# A nanobody against ClpS, edit by edit

The surface this nanobody covers on ClpS, the ATP-dependent Clp protease adaptor from Bacteroidota, combines one face of a helix, neighbouring strands and loops near both ends of the chain. It presents aromatic and aliphatic side chains, charged groups and exposed backbone.

Target sequence: MSSTTPLKQRKAKTIAAIPFYLMVYNDDINTFDYVIKTLMEVCGHELPQATQCTYLIHYKGSCSVKEGAYHELLPIKELLFSKGLCAGLST

Starting nanobody: QVQLQESGGGLVQAGGSLRLSCAASGHTSSIIANGWFRQAPGKEREFVGAIRVRDGRASYADSVKDRFTISRDNAKNTVYLEMNNLKPEDTAVYYCAADVYVDGGRRGPHTRDYWGQGTQVTVSS

The two are predicted to dock like this:
């Protein structure tokens, strides 16, 4: 998604896209290997990214696993949730 | 649990304007975002725009940018879609969505999307 530019640089009628963030929150059920595999399959992570996100989910409580437009993230969020992960949108 | 009800649809001539409303009821304090989608007969549902509740910023599909405006009355838990310069291709059932933070119970924290039943907008040429 596009990023916000400084106000004095924007044209009067241009509306910047708002990014949403797809979060995964820590839980007490899923193994590291399962979370890694799920992030790779659903979010398209390569192994190093999925591993790092899984570590952050565990040790920091959550990680942003994808960012994008609202409508792009909704089905991905539902798929993560259906696979047993605690997923949500954040801003 | 959240329930959404759209209203304000109807028949309008090309070039005209309509304002849709989406009133939320139930467990509304944790709504983080609202979206508008539309579906014309025989086509897939398409994104129209979304608004972030925290700061009221909105984004739009390219096809409606500069013609549609999303706003939200936080006190009434109601989101609006102001549609201007309507074209026959804007004819569709319009759905509102809300994404709601849930502190989780058995599943832990997450968000859940809720959808209204839709309101018909018909733009005649």
């Amino acid at each position: 998604m596009s990023s916000t530019t400084p106000l004095k640089q924007r044209k009067a009628k241009t509306i910047a896209a708002i990014p949403f963030y797809l979060m995964v929150y820590n839980d007490d059920i899923n193994t590291f290997d399962y979370v890694i595999k799920t992030l790779m399959e659903v979010c398209g992570h390569e192994l190093p990214q999925a591993t790092q996100c899984t570590y952050l989910i565990h040790y920091k409580g959550s990680c942003s696993v994808k960012e994008g437009a609202y409508h792009e993230l909704l089905p991905i969020k539902e798929l993560l949730f259906s696979k047993g992960l605690c997923a949500g949108l954040s801003t | 649990q959240v329930q959404l009800q759209e209203s304000g649809g109807g028949l309008v001539q090309a070039g005209g304007s309509l304002r849709l409303s989406c009133a939320a009821s139930g467990h509304t304090s944790s709504i983080i975002a609202n979206g508008w989608f539309r579906q014309a007969p025989g086509k897939e549902r398409e994104f129209v725009g979304a608004i972030r509740v925290r700061d009221g910023r909105a984004s739009y599909a390219d096809s409606v940018k500069d013609r549609f405006t999303i706003s939200r009355d936080n006190a009434k838990n109601t989101v609006y879609l102001e549609m201007n310069n309507l074209k026959p291709e804007d004819t569709a059932v319009y759905y509102c969505a809300a994404d709601v933070y849930v502190d989780g119970g058995r599943r832990g924290p997450h968000t859940r999307d809720y959808w209204g039943q839709g309101t018909q907008v018909t733009v005649s040429s």

Numbering runs sequentially along each chain, without an antibody numbering scheme. On the target, the helix carries Y70, H71, L74, K77, E78 and F81, the strands carry F20, Y25 and A87 to S90, and the loops include A17, I18 and T91. The binder meets them with its framework and its three variable loops, CDR1, CDR2 and CDR3.

All structures and outcomes here are computed, with a prediction model scoring each interface, and nothing is measured at the bench. Each round makes one edit to the binder and compares the result with the current lead, initially the starting nanobody.

## Round 1: R112I

R112I, in CDR3, is inferior by the score and is dropped. The arginine only grazes target K77, yet with isoleucine the model cannot place the binder reliably. So faint a contact does not explain the loss.

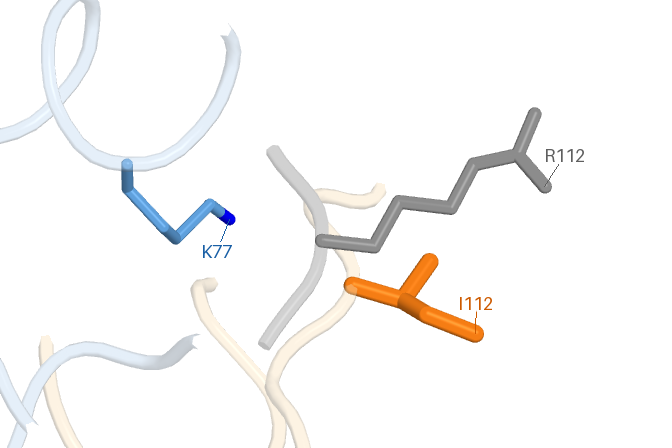
R112I beside target K77, with the old side chain in gray, the new one in orange and target residues in blue. Each close-up shows one of several predicted models, with close polar atoms joined by dashes; the discussion ignores those that don't recur across predictions.

## Round 2: G35Y

The score rates G35Y, in CDR1, far inferior to the current lead. The glycine lies just within reach of target Y70, and the tyrosine variant has no dependable docked structure. Glycine has no side chain, so its nearness to the target may mean there is little room for one.

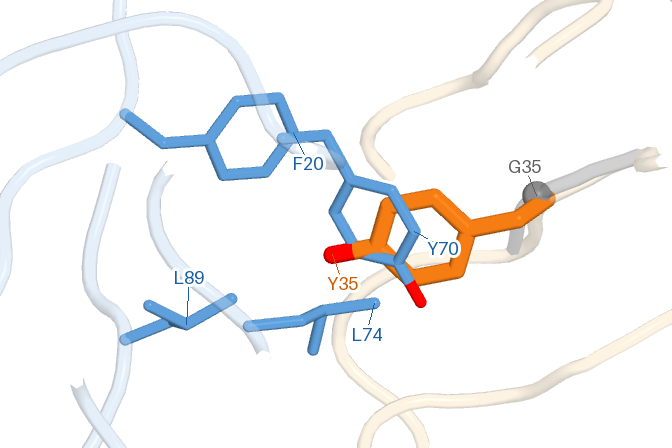
G35Y, laid onto the earlier design's pose, with target F20, Y70, L74 and L89.

## Round 3: T111V

T111V, in CDR3, is also far inferior. The threonine's backbone hydrogen-bonds to target K77 and to the backbone of A87, while the residue rests on G88 and its side chain bonds to the backbone of L89. With valine, the binder's placement becomes uncertain. Valine has nearly the same shape but a methyl in place of the hydroxyl, which suggests that the bond to target L89 matters.

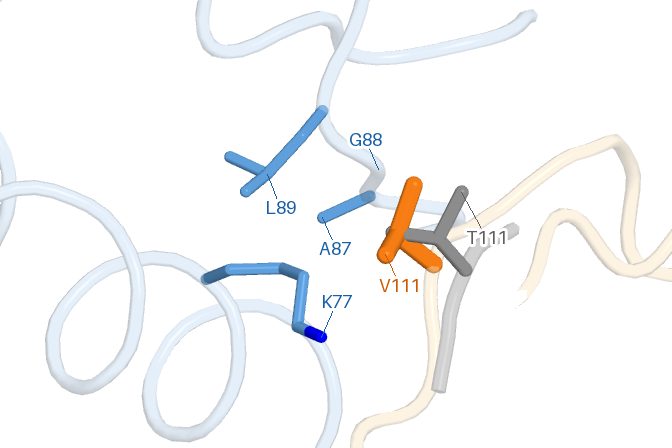
T111V, overlaid on the earlier design's pose, with target K77, A87, G88 and L89.

## Round 4: S59V

By the score, S59V in CDR2 is inferior by a wide margin. The serine sits against target A17, and the valine version yields no trustworthy complex. Although valine might seem a natural partner for alanine, its branched side chain may be awkward this close to the target's loop.

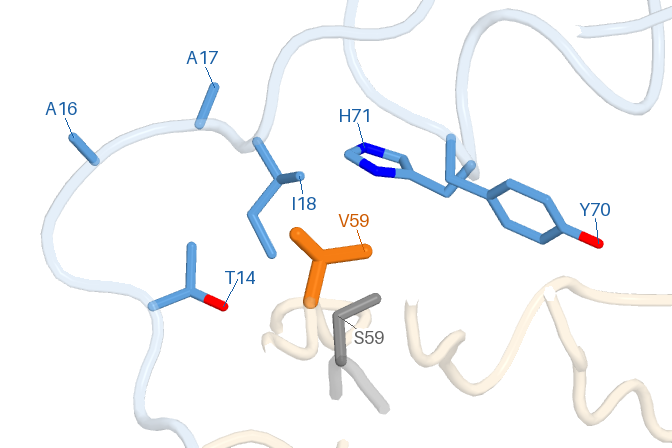
S59V with target T14, A16, A17, I18, Y70 and H71.

## Round 5: A97Y

A97Y, at the base of CDR3, proves far inferior. The alanine makes only marginal contact with target Y70, and with tyrosine the model settles on no convincing arrangement. A large ring could crowd the target or disturb the nanobody's own packing.

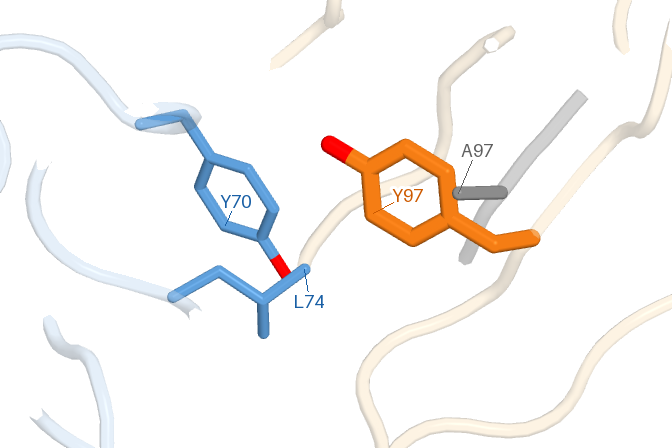
A97Y with target Y70 and L74.

## Round 6: I32Y

Another large drop comes with I32Y, in CDR1, which is inferior by the score. The isoleucine lies against target L89, pairing two aliphatic side chains, whereas the tyrosine variant cannot be docked with confidence. A longer, flatter residue with a polar tip probably fits this spot poorly.

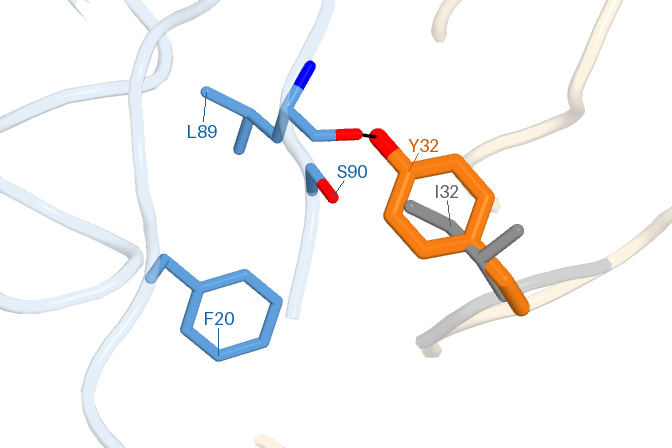
I32Y with target F20, L89 and S90.

## Round 7: D99W

D99W, in CDR3, scores as far inferior, so the starting nanobody remains the current lead. The aspartate forms a salt bridge with target K77 and touches L89, while tryptophan leaves the binding mode unresolved. The edit removes a charge and adds much bulk, and this round alone cannot separate the two effects.

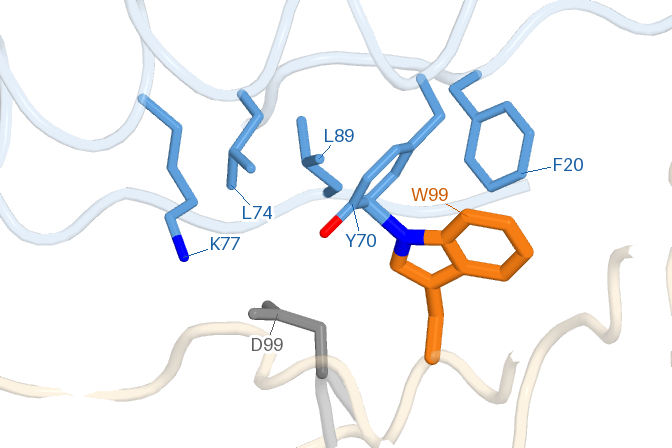
D99W with target F20, Y70, L74, K77 and L89.

## Round 8: T111S

T111S is superior by the score and becomes the current lead. Serine keeps all of threonine's contacts: the hydrogen bonds to target K77, A87 and L89, and the packing on G88. Elsewhere, binder I32 loses touch with target L89. These contacts do not account for the gain, but the contrast with valine supports the idea that the hydroxyl is the essential feature.

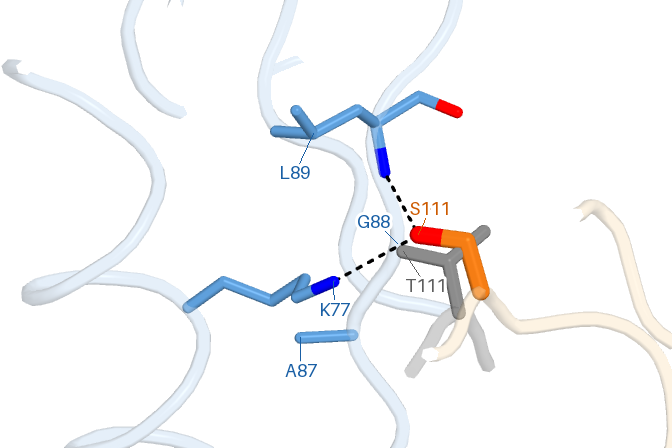
T111S with target K77, A87, G88 and L89.

## Round 9: A50F

A50F, in CDR2, is far inferior to the current lead and is discarded. The alanine packs against target Y70, and phenylalanine gives no credible model of the complex. Two aromatic rings can stack only if there is space, and an alanine that already reaches the target probably leaves too little.

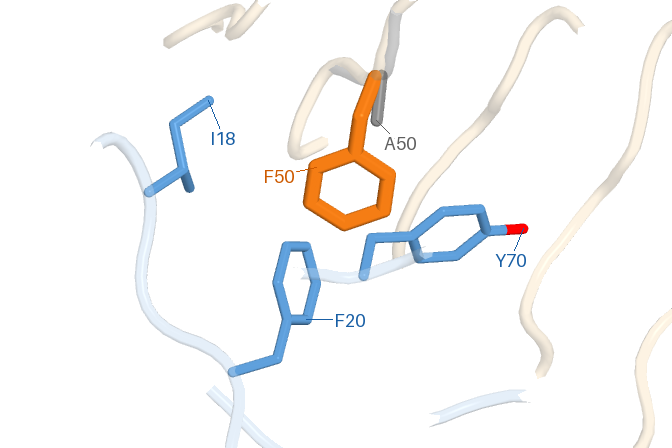
A50F, placed on the earlier design's pose, with target I18, F20 and Y70.

## Round 10: D99T

The score finds D99T superior, and it joins S111 in the current lead. Position 99 gives up its salt bridge with target K77 and its contact with L89, and instead hydrogen-bonds to target Y70 and packs against it. Binder I32 regains target L89, while binder R52 parts from target F20 and binder D113 from target L74.

A small neutral hydroxyl seems to suit this partly nonpolar pocket better than a carboxylate, which is costly to strip of water. The result also points to bulk, more than lost charge, as tryptophan's problem.

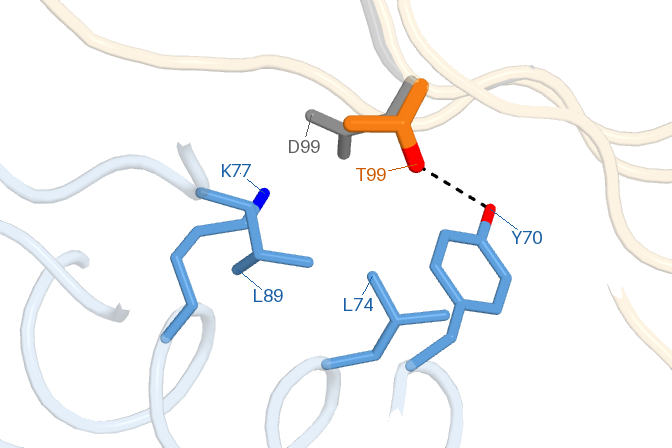
D99T with target Y70, L74, K77 and L89.

## Round 11: S111T

S111T, which restores the original residue, is superior by the score and is carried forward. The contacts with target K77, A87, G88 and L89 are unchanged, and binder R52 recovers its packing on target F20.

Serine is favored alongside binder D99, but threonine alongside T99. The preference evidently depends on the rest of the binder, though the local contacts do not show why. The current lead now differs from the start only by D99T.

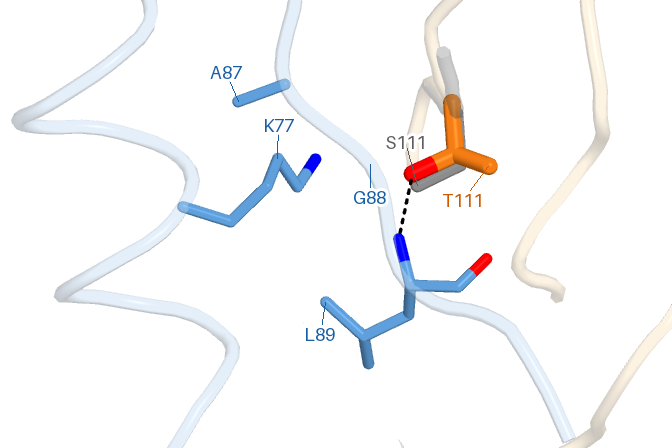
S111T with target K77, A87, G88 and L89.

## Round 12: H110L

H110L, in CDR3, comes out inferior and is not kept. Histidine rests on target F81, whereas leucine contacts target Y25 and C86, and the whole binder shifts. Binder R107 trades its packing on target F81 for C86, binder T111 gains a hydrogen bond to target K77, and binder S59 loses target I18. The new contacts apparently fail to make up for the two lost with F81 and the change in seating.

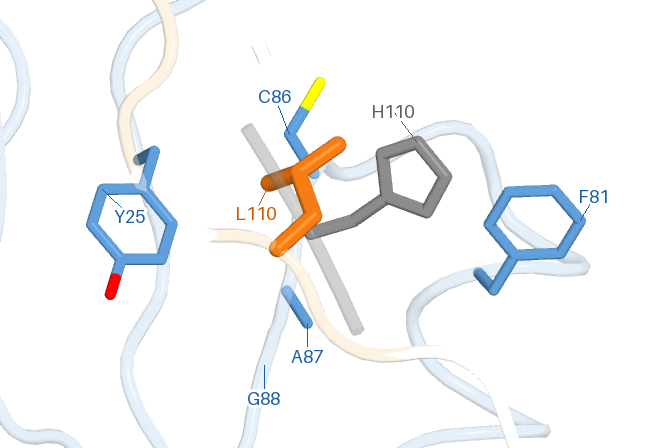
H110L with target Y25, F81, C86, A87 and G88.

## Round 13: P109G

By the score, P109G in CDR3 is far inferior. Proline packs on target Y25, but glycine merely brushes Y25 and C86, and binder R107 no longer packs on target F81. Proline offers a nonpolar ring and restricts the backbone, so glycine probably costs both a contact surface and the loop's stiffness.

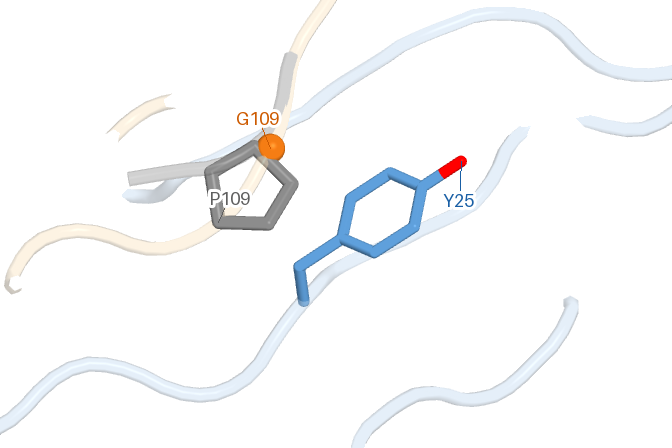
P109G with target Y25.

## Round 14: R54K

R54K, in CDR2, is superior by the score and enters the current lead alongside T99. Arginine hydrogen-bonds to T91, the target's last residue. Lysine bonds to that residue's backbone and also packs against it. The positive charge is retained, and the slimmer side chain may fit the end of the target chain more closely.

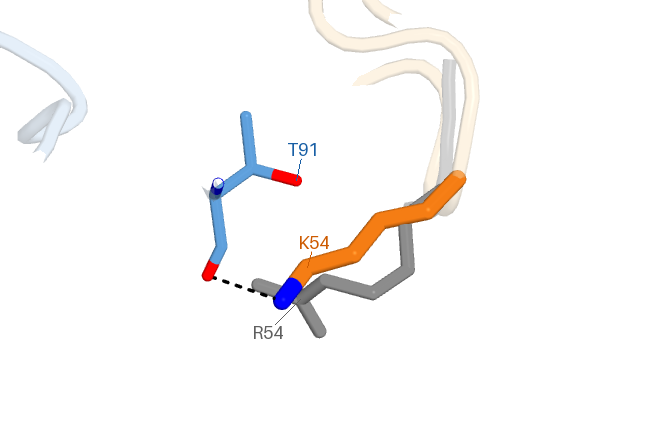
R54K with target T91.

## Round 15: T99E

The score marks T99E as far inferior, and threonine stays. Glutamate forms a salt bridge with target K77 and touches L89, much as the original aspartate does, but it forfeits threonine's hydrogen bond and packing with target Y70. The ion pair appears to be a poor exchange for that interaction.

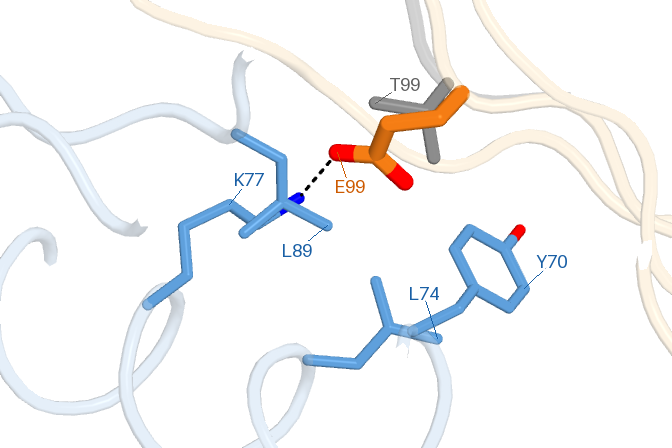
T99E with target Y70, L74, K77 and L89.

## Round 16: T111P

T111P is far inferior to the current lead. Threonine's contacts with target K77, A87, G88 and L89 give way to a complex the model cannot position with any certainty. Proline lacks both a hydroxyl and a backbone NH, and it constrains the chain, all of which likely work against pairing with the target's strand.

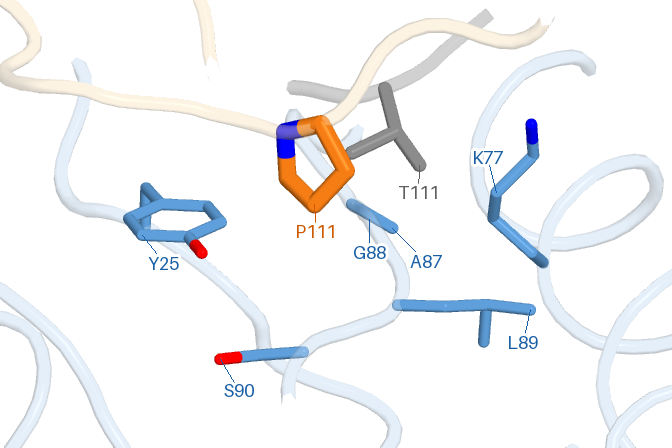
T111P with target Y25, K77, A87, G88, L89 and S90.

## Round 17: T99D

Returning to aspartate with T99D gives a design far inferior by the score, so it is set aside. Aspartate packs on target Y70 and L89 and restores the salt bridge with K77, while binder D113 regains target L74. The hydrogen bond to target Y70 is missing, however. As with glutamate, the likely cost is losing that bond and placing a charge among nonpolar neighbours.

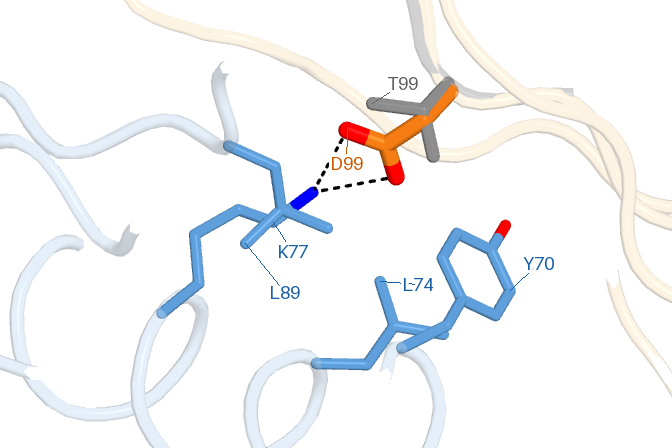
T99D with target Y70, L74, K77 and L89.

## Round 18: G35M

G35M scores as inferior by a large margin and is rejected. Methionine turns glycine's faint contact with target Y70 into real packing, but its neighbours rearrange. Binder I32 moves from target L89 to S90, binder A33 loses target Y70, and binder F37 loses target H71. Binder A50 picks up target F20, and binder R106 forms a salt bridge with target D28.

Together with the tyrosine result, this suggests that a large side chain at position 35 displaces contacts worth more than those it adds.

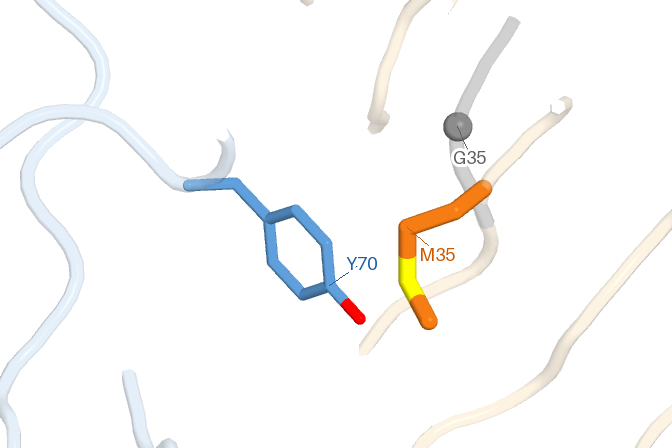
G35M with target Y70.

## The resulting design

The best design overall is the lead from round 14, carrying R54K and D99T, with position 111 back at threonine. It is far superior to the start by the score, and its interface is predicted with confidence.

Final sequence: QVQLQESGGGLVQAGGSLRLSCAASGHTSSIIANGWFRQAPGKEREFVGAIRVKDGRASYADSVKDRFTISRDNAKNTVYLEMNNLKPEDTAVYYCAATVYVDGGRRGPHTRDYWGQGTQVTVSS

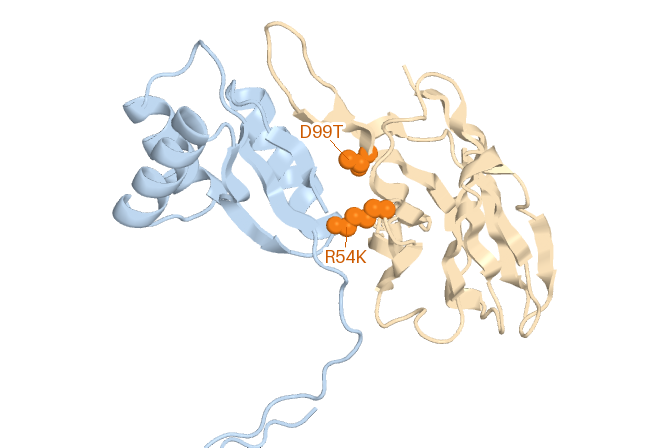
The whole final complex, with the target in pale blue, the binder in pale orange and the side chains that differ from the start as orange spheres.

## What this target wants from a binder

Around target Y70, the predictions favor a close fit made largely from small residues. Binder A33 and A50 pack against the ring and T99 adds a hydrogen bond, while framework F37 and F47 cover target H71. Binder G35 and A97 are best left small. At position 99, threonine is preferred to either acid, even though both reach target K77, which still has a salt-bridge partner in binder D113.

Along the target's A87 to L89 strand, the model favors a residue at binder 111 with both a hydroxyl and an ordinary backbone, threonine being the choice alongside T99. Aliphatic binder I32 suits target L89. Binder P109 covers target Y25, and binder H110 and R107 cover target F81. In CDR2, lysine at 54 is favored for target T91, R52 spans target I18, F20 and T91, and a small S59 sits against target A17 and I18.

The predictions argue against large aromatics at binder 32, 35, 50, 97 and 99, methionine at 35, valine at 59, and valine or proline at 111. They also favor leaving the binder's P109, H110 and R112 in place. Across these rounds, modelled binding improves through modest changes to polar side chains, and never through added bulk on the scale of a ring.